# A nanobody against a putative restriction endonuclease domain

A leucine on a short helix lay at the heart of this site, with side chains from two of the nanobody's loops gathered around it. The target was a bacterial putative restriction endonuclease domain-containing protein, possibly represented here by just one domain. All structures and outcomes below came from computation, and none was measured at the bench.

Target sequence: MIGPTRLHRYTYADYVALEQTSSTKHEFLDGEIYAMAGGSEEHSALCAQVLRLLGNAIGDRPCRVHTSDLRVYVESAGLATFPDGSVICGPLSQHEPSPTSTALNPTLLLEVTSDSSEDYDTGFKLEAYRSIPSLEEYVVVSHRERRITVHRRAPDRGWTATVGVRGGAVEVRSLGTTLTIDEVYRASAIC

Starting nanobody: QVQLQESGGGLVQAGGSLRLSCTTSGFISSIPIMSWFRQAPGEEREFVGAISWSGDKTDYADSVKGRFTISRDNAKNTFYLQMNSLKTEDTAVYYCAAYAPDPPDPRRVTIYWGQGTQVTVSS

In silico complex, binder last:
Amino acid sequence: MIGPTRLHRYTYADYVALEQTSSTKHEFLDGEIYAMAGGSEEHSALCAQVLRLLGNAIGDRPCRVHTSDLRVYVESAGLATFPDGSVICGPLSQHEPSPTSTALNPTLLLEVTSDSSEDYDTGFKLEAYRSIPSLEEYVVVSHRERRITVHRRAPDRGWTATVGVRGGAVEVRSLGTTLTIDEVYRASAIC
Amino acid sequence: QVQLQESGGGLVQAGGSLRLSCTTSGFISSIPIMSWFRQAPGEEREFVGAISWSGDKTDYADSVKGRFTISRDNAKNTFYLQMNSLKTEDTAVYYCAAYAPDPPDPRRVTIYWGQGTQVTVSS
Repeated sequence: MIGPTRLHRYTYADYVALEQTSSTKHEFLDGEIYAMAGGSEEHSALCAQVLRLLGNAIGDRPCRVHTSDLRVYVESAGLATFPDGSVICGPLSQHEPSPTSTALNPTLLLEVTSDSSEDYDTGFKLEAYRSIPSLEEYVVVSHRERRITVHRRAPDRGWTATVGVRGGAVEVRSLGTTLTIDEVYRASAIC
Repeated sequence: QVQLQESGGGLVQAGGSLRLSCTTSGFISSIPIMSWFRQAPGEEREFVGAISWSGDKTDYADSVKGRFTISRDNAKNTFYLQMNSLKTEDTAVYYCAAYAPDPPDPRRVTIYWGQGTQVTVSS
């Protein structure tokens, strides 16, 4: 099989029509529509633990933490997707063509990897998310080992990454907090 | 694969009513989401409305809310668009569409289109 060839060039309106009546979530990527896989029990628990820790860290910041029910639209990539979590500080900027609240301006995005998503979360999604002007940090939580990677926007328009592993921690600078690896994974089967 | 056949189009006076039908056939025994679109000459295809497989979720474009109703009869593999209080602006070719998984890649969604049926609303 020749590598992936675009089979369709659907419009965003085609995607919206599907999303308005479907009971399941779909991604839109530059004219193609994909069903999103459900997460495992372990994936769900990790998502909940990280979101709780981020929510506790908000303090008096004008920010809100969102679950995977908030669609995010990435204009430069033509991508509509549902990150495992997002933090939006200040007023929500909405993508008007979308059927429900669809955010353009996350400050932080969270993905907990899975076997089906790992290459996507660390490859294409990373590059797409870097193009979001408001995004300060992208947090990737591994499902394979006790590892958290924080990608952070640098002052010179580049990006840096820090990695925390068992016994360590990673800074989440946009929220003024630190995620302790062992705290994130405390109830996880990985330990 | 899915095949779609629209019927019920025609000429109607403004203020009148018309009912379009879309009958499905092929190897897919149920279709999760059905939609109606329309396209006037020189314009982009416009969403009209959609209905879920169970019929418990529907959605409509603002331009047709309150005037158009989508329904389905799963026993007949048929979907309907009831159009009331028709306006000249409703003149278009109407297409039914079915959203279904692409058999080679079940994650990829394919949209199957009918051939269209003409609705003309005269003043």

Numbering runs sequentially along each chain and follows no antibody scheme. That leucine, target Leu18, met binder Ile33 from CDR1 and binder Tyr99 and Val109 from CDR3. The binder's framework and CDR2 lay along the same helix, while CDR3 made backbone hydrogen bonds to a target strand at Ile33 and Ala35. Both chains, then, had an Ile33. Each trial made one swap in the binder and was compared with the running best, initially the starting design.

## CDR3 against the helix and strand

The short version for V109H, in trial 1, was much weaker predicted binding. Binder Val109 had nestled against target Leu18 and Ile33 while pairing its backbone with the latter. The histidine variant could not be placed reliably, but a larger, polar ring was presumably a poor match for this close hydrophobic spot.

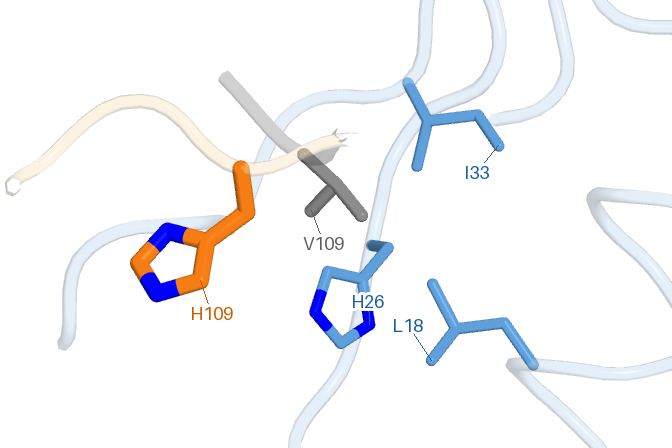
V109H laid onto the earlier design's pose, with the old side chain in gray, the new one in orange and target Leu18, His26 and Ile33 in blue. In every panel, a dashed line is a polar contact in that particular model; the description keeps to bonds found in a majority of the models.

With Y99W present in trial 2, the binder's hold was predicted to loosen. Binder Tyr99 had rested on target Leu18 and hydrogen-bonded to the backbone of target Asp14. Tryptophan is aromatic too, but it is bulkier and has no hydroxyl, so it may have been unable to reproduce that bond. Its own contacts remained uncertain.

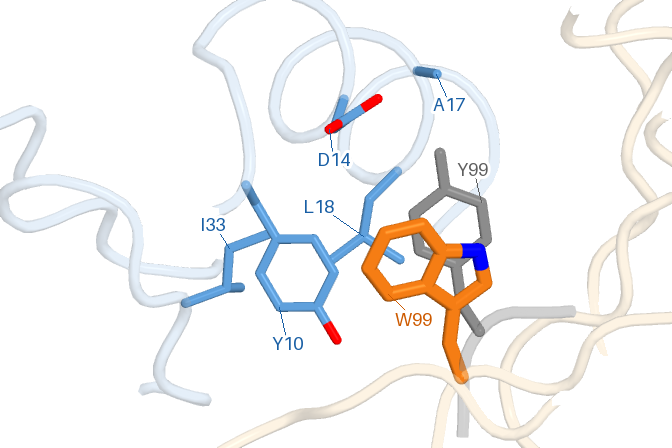
Y99W, shown with target Tyr10, Asp14, Ala17, Leu18 and Ile33.

Trial 3 set I111F against the running best, and the predicted advantage went to the running best. Binder Ile111 had lain against target Tyr10 and Asp14, its backbone hydrogen-bonded to Tyr10. No dependable arrangement emerged with phenylalanine, whose long, flat ring perhaps fitted badly where the main chain approached so closely.

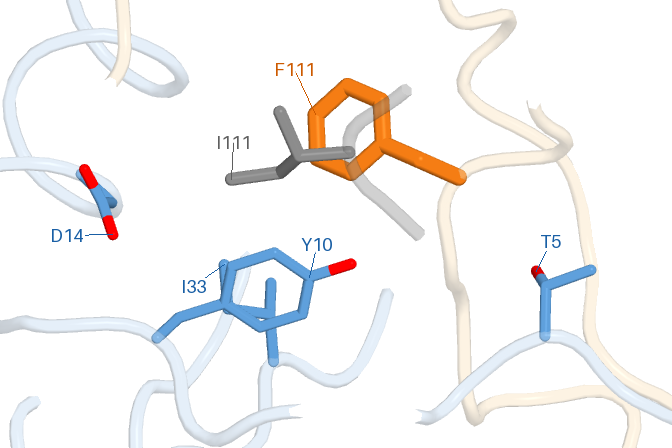
I111F beside target Thr5, Tyr10, Asp14 and Ile33.

For binding to the target, T110N in trial 4 was computed to be detrimental. Binder Thr110 had only grazed target His8 and Tyr10, and the variant's position was unresolved, so the contacts explained little. One possibility is that threonine's beta branch, which asparagine lacks, helped keep this stretch of CDR3 extended.

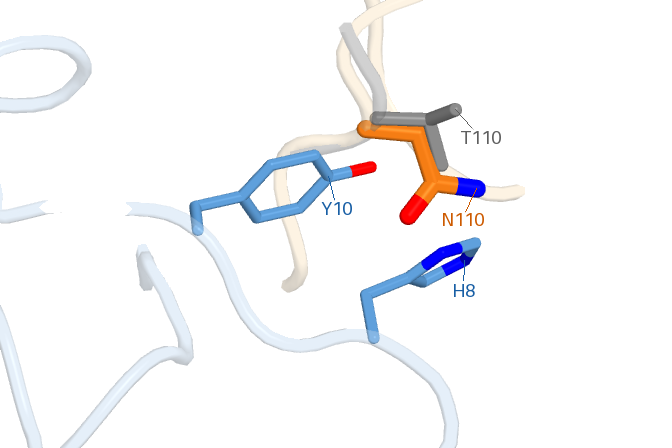
T110N with target His8 and Tyr10.

The D102V swap of trial 5 seemed, in the model, to hurt badly. Binder Asp102 had merely brushed target Leu7 and His8, yet with valine the complex had no well-defined geometry. Such faint contacts could not account for the loss. The aspartate may have helped shape CDR3 itself, as this side chain often does in turns.

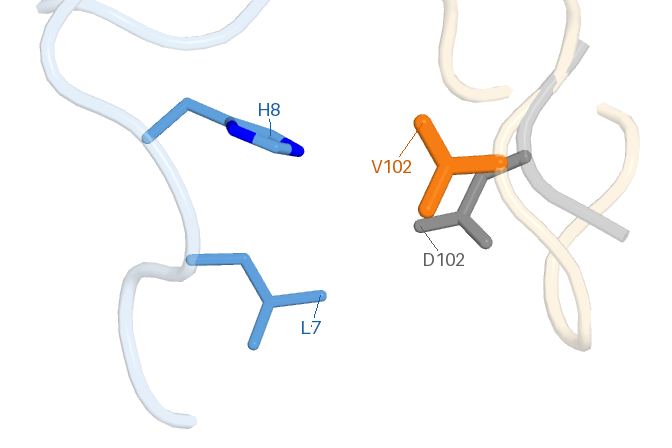
D102V laid onto the earlier design's pose, near target Leu7 and His8.

In trial 6, the model suggested that Y99F left affinity lower than before. This was a clean comparison, since phenylalanine keeps the ring that had met target Leu18 and drops only the hydroxyl. Although the variant gave no trustworthy structure, the result implied that the hydrogen bond to the target's Asp14 backbone mattered.

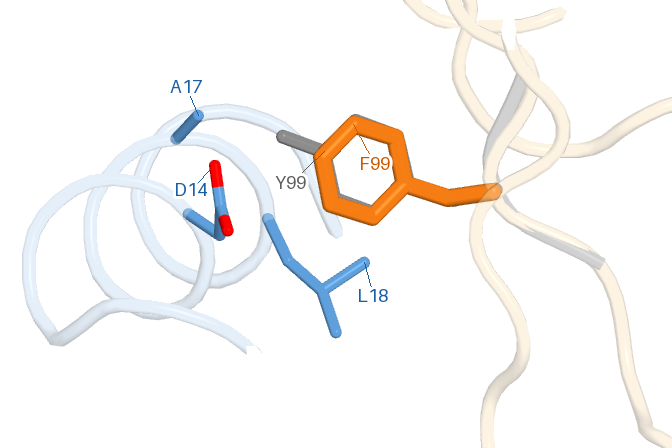
Y99F next to target Asp14, Ala17 and Leu18.

For Y99V in trial 7, the short version was a prediction of worse binding. Valine is too short to take the ring's place against target Leu18, and its side chain cannot hydrogen-bond to the Asp14 backbone. Either shortcoming could have contributed, though the new contacts could not be read with confidence.

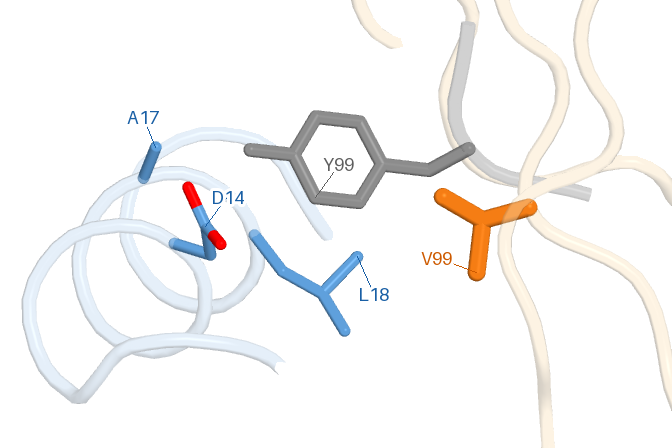
Y99V and target Asp14, Ala17 and Leu18.

Once V109Y was present, in trial 8, the modelled hold loosened greatly. Valine's fit against target Leu18 and Ile33 gave way to an uncertain placement. Taken with histidine, this suggested a size limit: a ring here might push the chains apart and strain the backbone pairing. Both rings carry polar groups, however, so bulk and polarity were not separated.

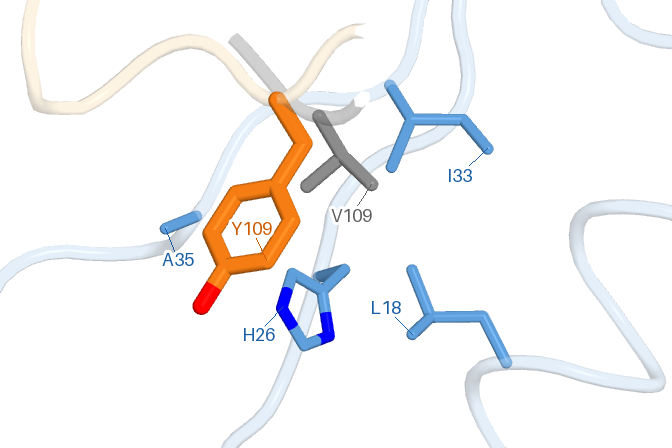
V109Y among target Leu18, His26, Ile33 and Ala35.

Trial 9 matched Y99L against the running best, which kept a large advantage in predicted binding. Leucine offers hydrophobic surface for target Leu18, but like the other replacements it lacks the hydroxyl that had reached the Asp14 backbone. With no settled structure, it was unclear why it fared even worse than valine.

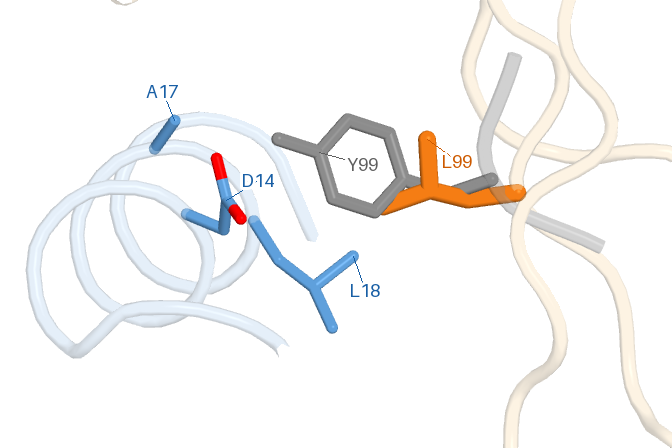
Y99L, drawn with target Asp14, Ala17 and Leu18.

## CDR3 beside the target's N-terminal loop

In trial 10, R108N was strongly detrimental to predicted binding. Binder Arg108 had stretched along target Leu7 and Tyr34 and hydrogen-bonded to the tyrosine, spanning loop and strand. Arginine suits that job because it combines a long aliphatic stem with a charged tip. Asparagine probably fell short, although the variant could not be positioned with any assurance.

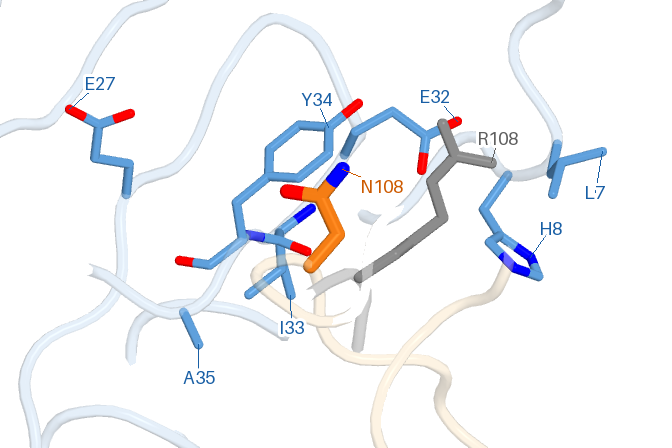
R108N laid onto the earlier design's pose, with target residues including Leu7, Glu32 and Tyr34.

The T110I swap in trial 11 appeared to help the computed binding. Where threonine had skimmed target His8 and Tyr10, binder Ile110 now sat against His8. Isoleucine retains the beta branch that asparagine lacked and adds nonpolar surface, which plausibly let it reach the histidine while keeping the backbone extended. T110I was carried forward in the new running best.

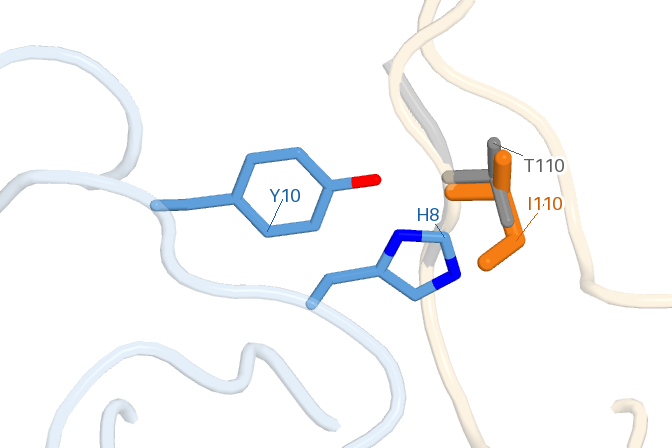
T110I alongside target His8 and Tyr10.

## CDR1 at the end of the helix

For I33A in trial 12, the model put affinity higher than before. Binder Ile33 had pressed on target Leu18, Thr21 and Ser22, whereas alanine made only glancing contact with Leu18 and Thr21. Lost contact does not itself explain a gain, but the isoleucine may have crowded the helix and kept the rest of the binder from seating well. The running best now carried I33A and T110I.

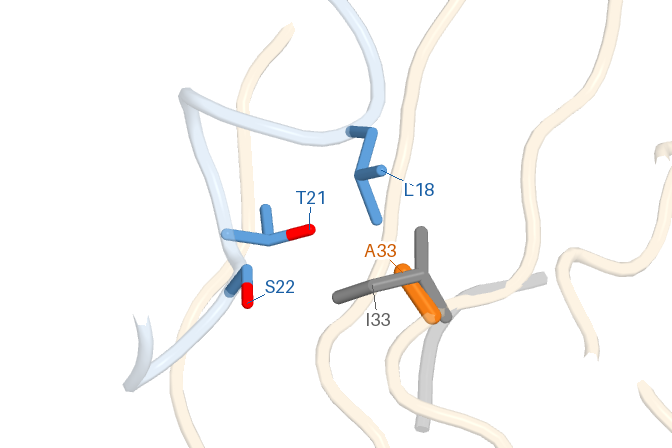
The binder's I33A swap with target Leu18, Thr21 and Ser22.

## Along CDR3 and across to CDR2

The short version for I111A, trial 13, was far poorer expected binding. Alanine removed most of the side chain that had covered target Tyr10 and Asp14, and no clear binding mode remained. Its backbone could in principle still bond to Tyr10, so lost packing was the likelier cause. Since phenylalanine had also lost, the position seemed to call for intermediate bulk.

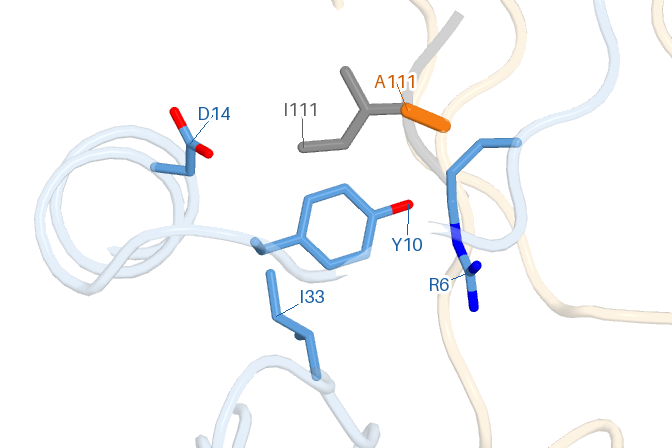
I111A near target Arg6, Tyr10, Asp14 and Ile33.

With D102P in place in trial 14, the hold was predicted to loosen sharply. In the running best, binder Asp102 had no persistent contact with the target, and the proline variant's placement was doubtful, so the interface offered no explanation. Proline restricts the backbone as well as removing the carboxylate, and either could have disturbed the loop.

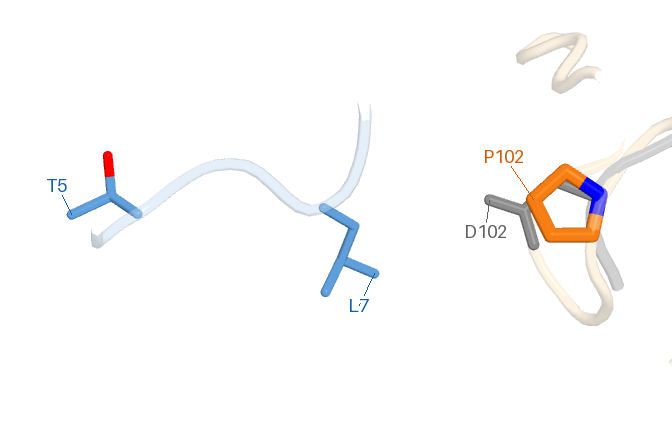
D102P with target Thr5 and Leu7.

Between K57E and the running best, in trial 15, predicted binding favored the running best. Binder Lys57 in CDR2 had leaned on target Thr21, though its initial hydrogen bond to the Ser22 backbone was already absent. Glutamate scarcely reached target Gln20 and Thr21. The shorter chain probably gave up useful packing, and the reversed charge may also have contributed.

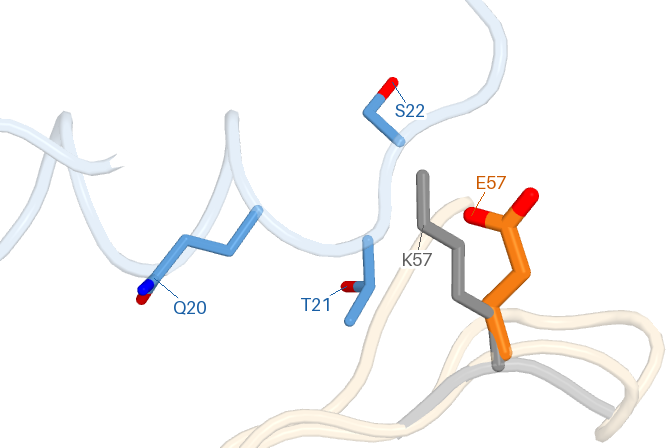
K57E beside target Gln20, Thr21 and Ser22.

As modelled in trial 16, D102L was highly detrimental to binding. Again there was no lasting target contact to lose and no reliable complex to inspect. Valine, proline and leucine differ in shape, but all replace a small charged group with hydrocarbon. Their shared result was consistent with an indirect role for the aspartate, perhaps in holding CDR3's conformation.

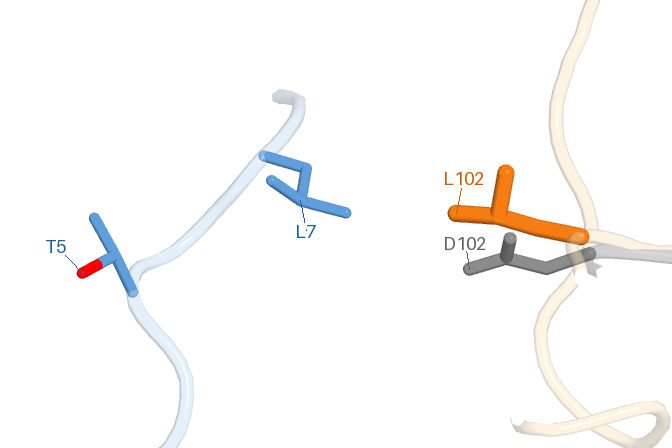
D102L, shown with target Thr5 and Leu7.

## CDR1 facing the helix

The P32I swap in trial 17 seemed to help, according to the prediction. Binder Pro32 had made no consistent contact with the target, whereas isoleucine settled against Leu18. Elsewhere, binder Ala50 gained packing against target Ala17, and binder Tyr99 against target Asp14. The new hydrophobic contact, perhaps aided by release of proline's backbone constraint, may have seated the helix more snugly. P32I was kept.

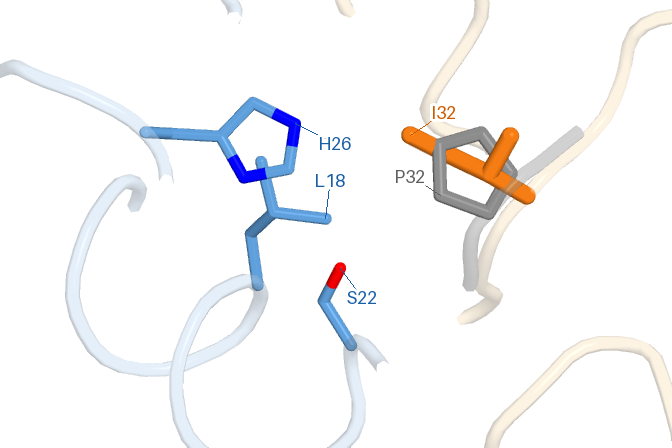
P32I with target Leu18, Ser22 and His26.

## The whole interface

The best design overall combined P32I, I33A and T110I. It ranked far above the start in predicted binding, and its interface was modelled with confidence.

Final nanobody: QVQLQESGGGLVQAGGSLRLSCTTSGFISSIIAMSWFRQAPGEEREFVGAISWSGDKTDYADSVKGRFTISRDNAKNTFYLQMNSLKTEDTAVYYCAAYAPDPPDPRRVIIYWGQGTQVTVSS

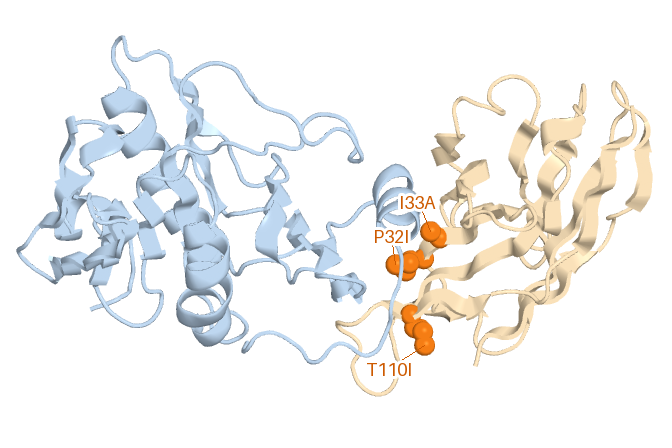
The whole final complex, with the target in pale blue, the binder in pale orange and the side chains that differ from the start as orange spheres.

In this model the binder's framework shared in holding the helix. Its Phe37 lay against target Ala13, Asp14 and Ala17, its Trp113 met Asp14, and its Arg45 formed a salt bridge with that same aspartate. Binder Phe47 still covered target Ala17, while binder Ser52 and Lys57 met Thr21 and binder Asp59 met Gln20. On the strand, binder Arg108 now formed a salt bridge with target Glu32. The framework positions were never varied, so their importance went untested.

The predictions favored a binder that covers the target helix around Leu18 while pairing the backbone of its residues 107 and 109 with target Ala35 and Ile33. In CDR3, they preferred tyrosine with its hydroxyl at 99, a long arginine at 108, a compact valine at 109, and branched, hydrophobic isoleucines at 110 and 111. They also favored aspartate at 102, despite its lack of direct contact. In CDR1, hydrophobic bulk did best at 32 with a small side chain at 33, and in CDR2 lysine was preferred at 57.

By the same predictions, the things to avoid in the binder were rings at 109 or 111, alanine at 111, asparagine at 108 or 110, glutamate at 57, nonpolar residues at 102, and loss of the tyrosine hydroxyl at 99.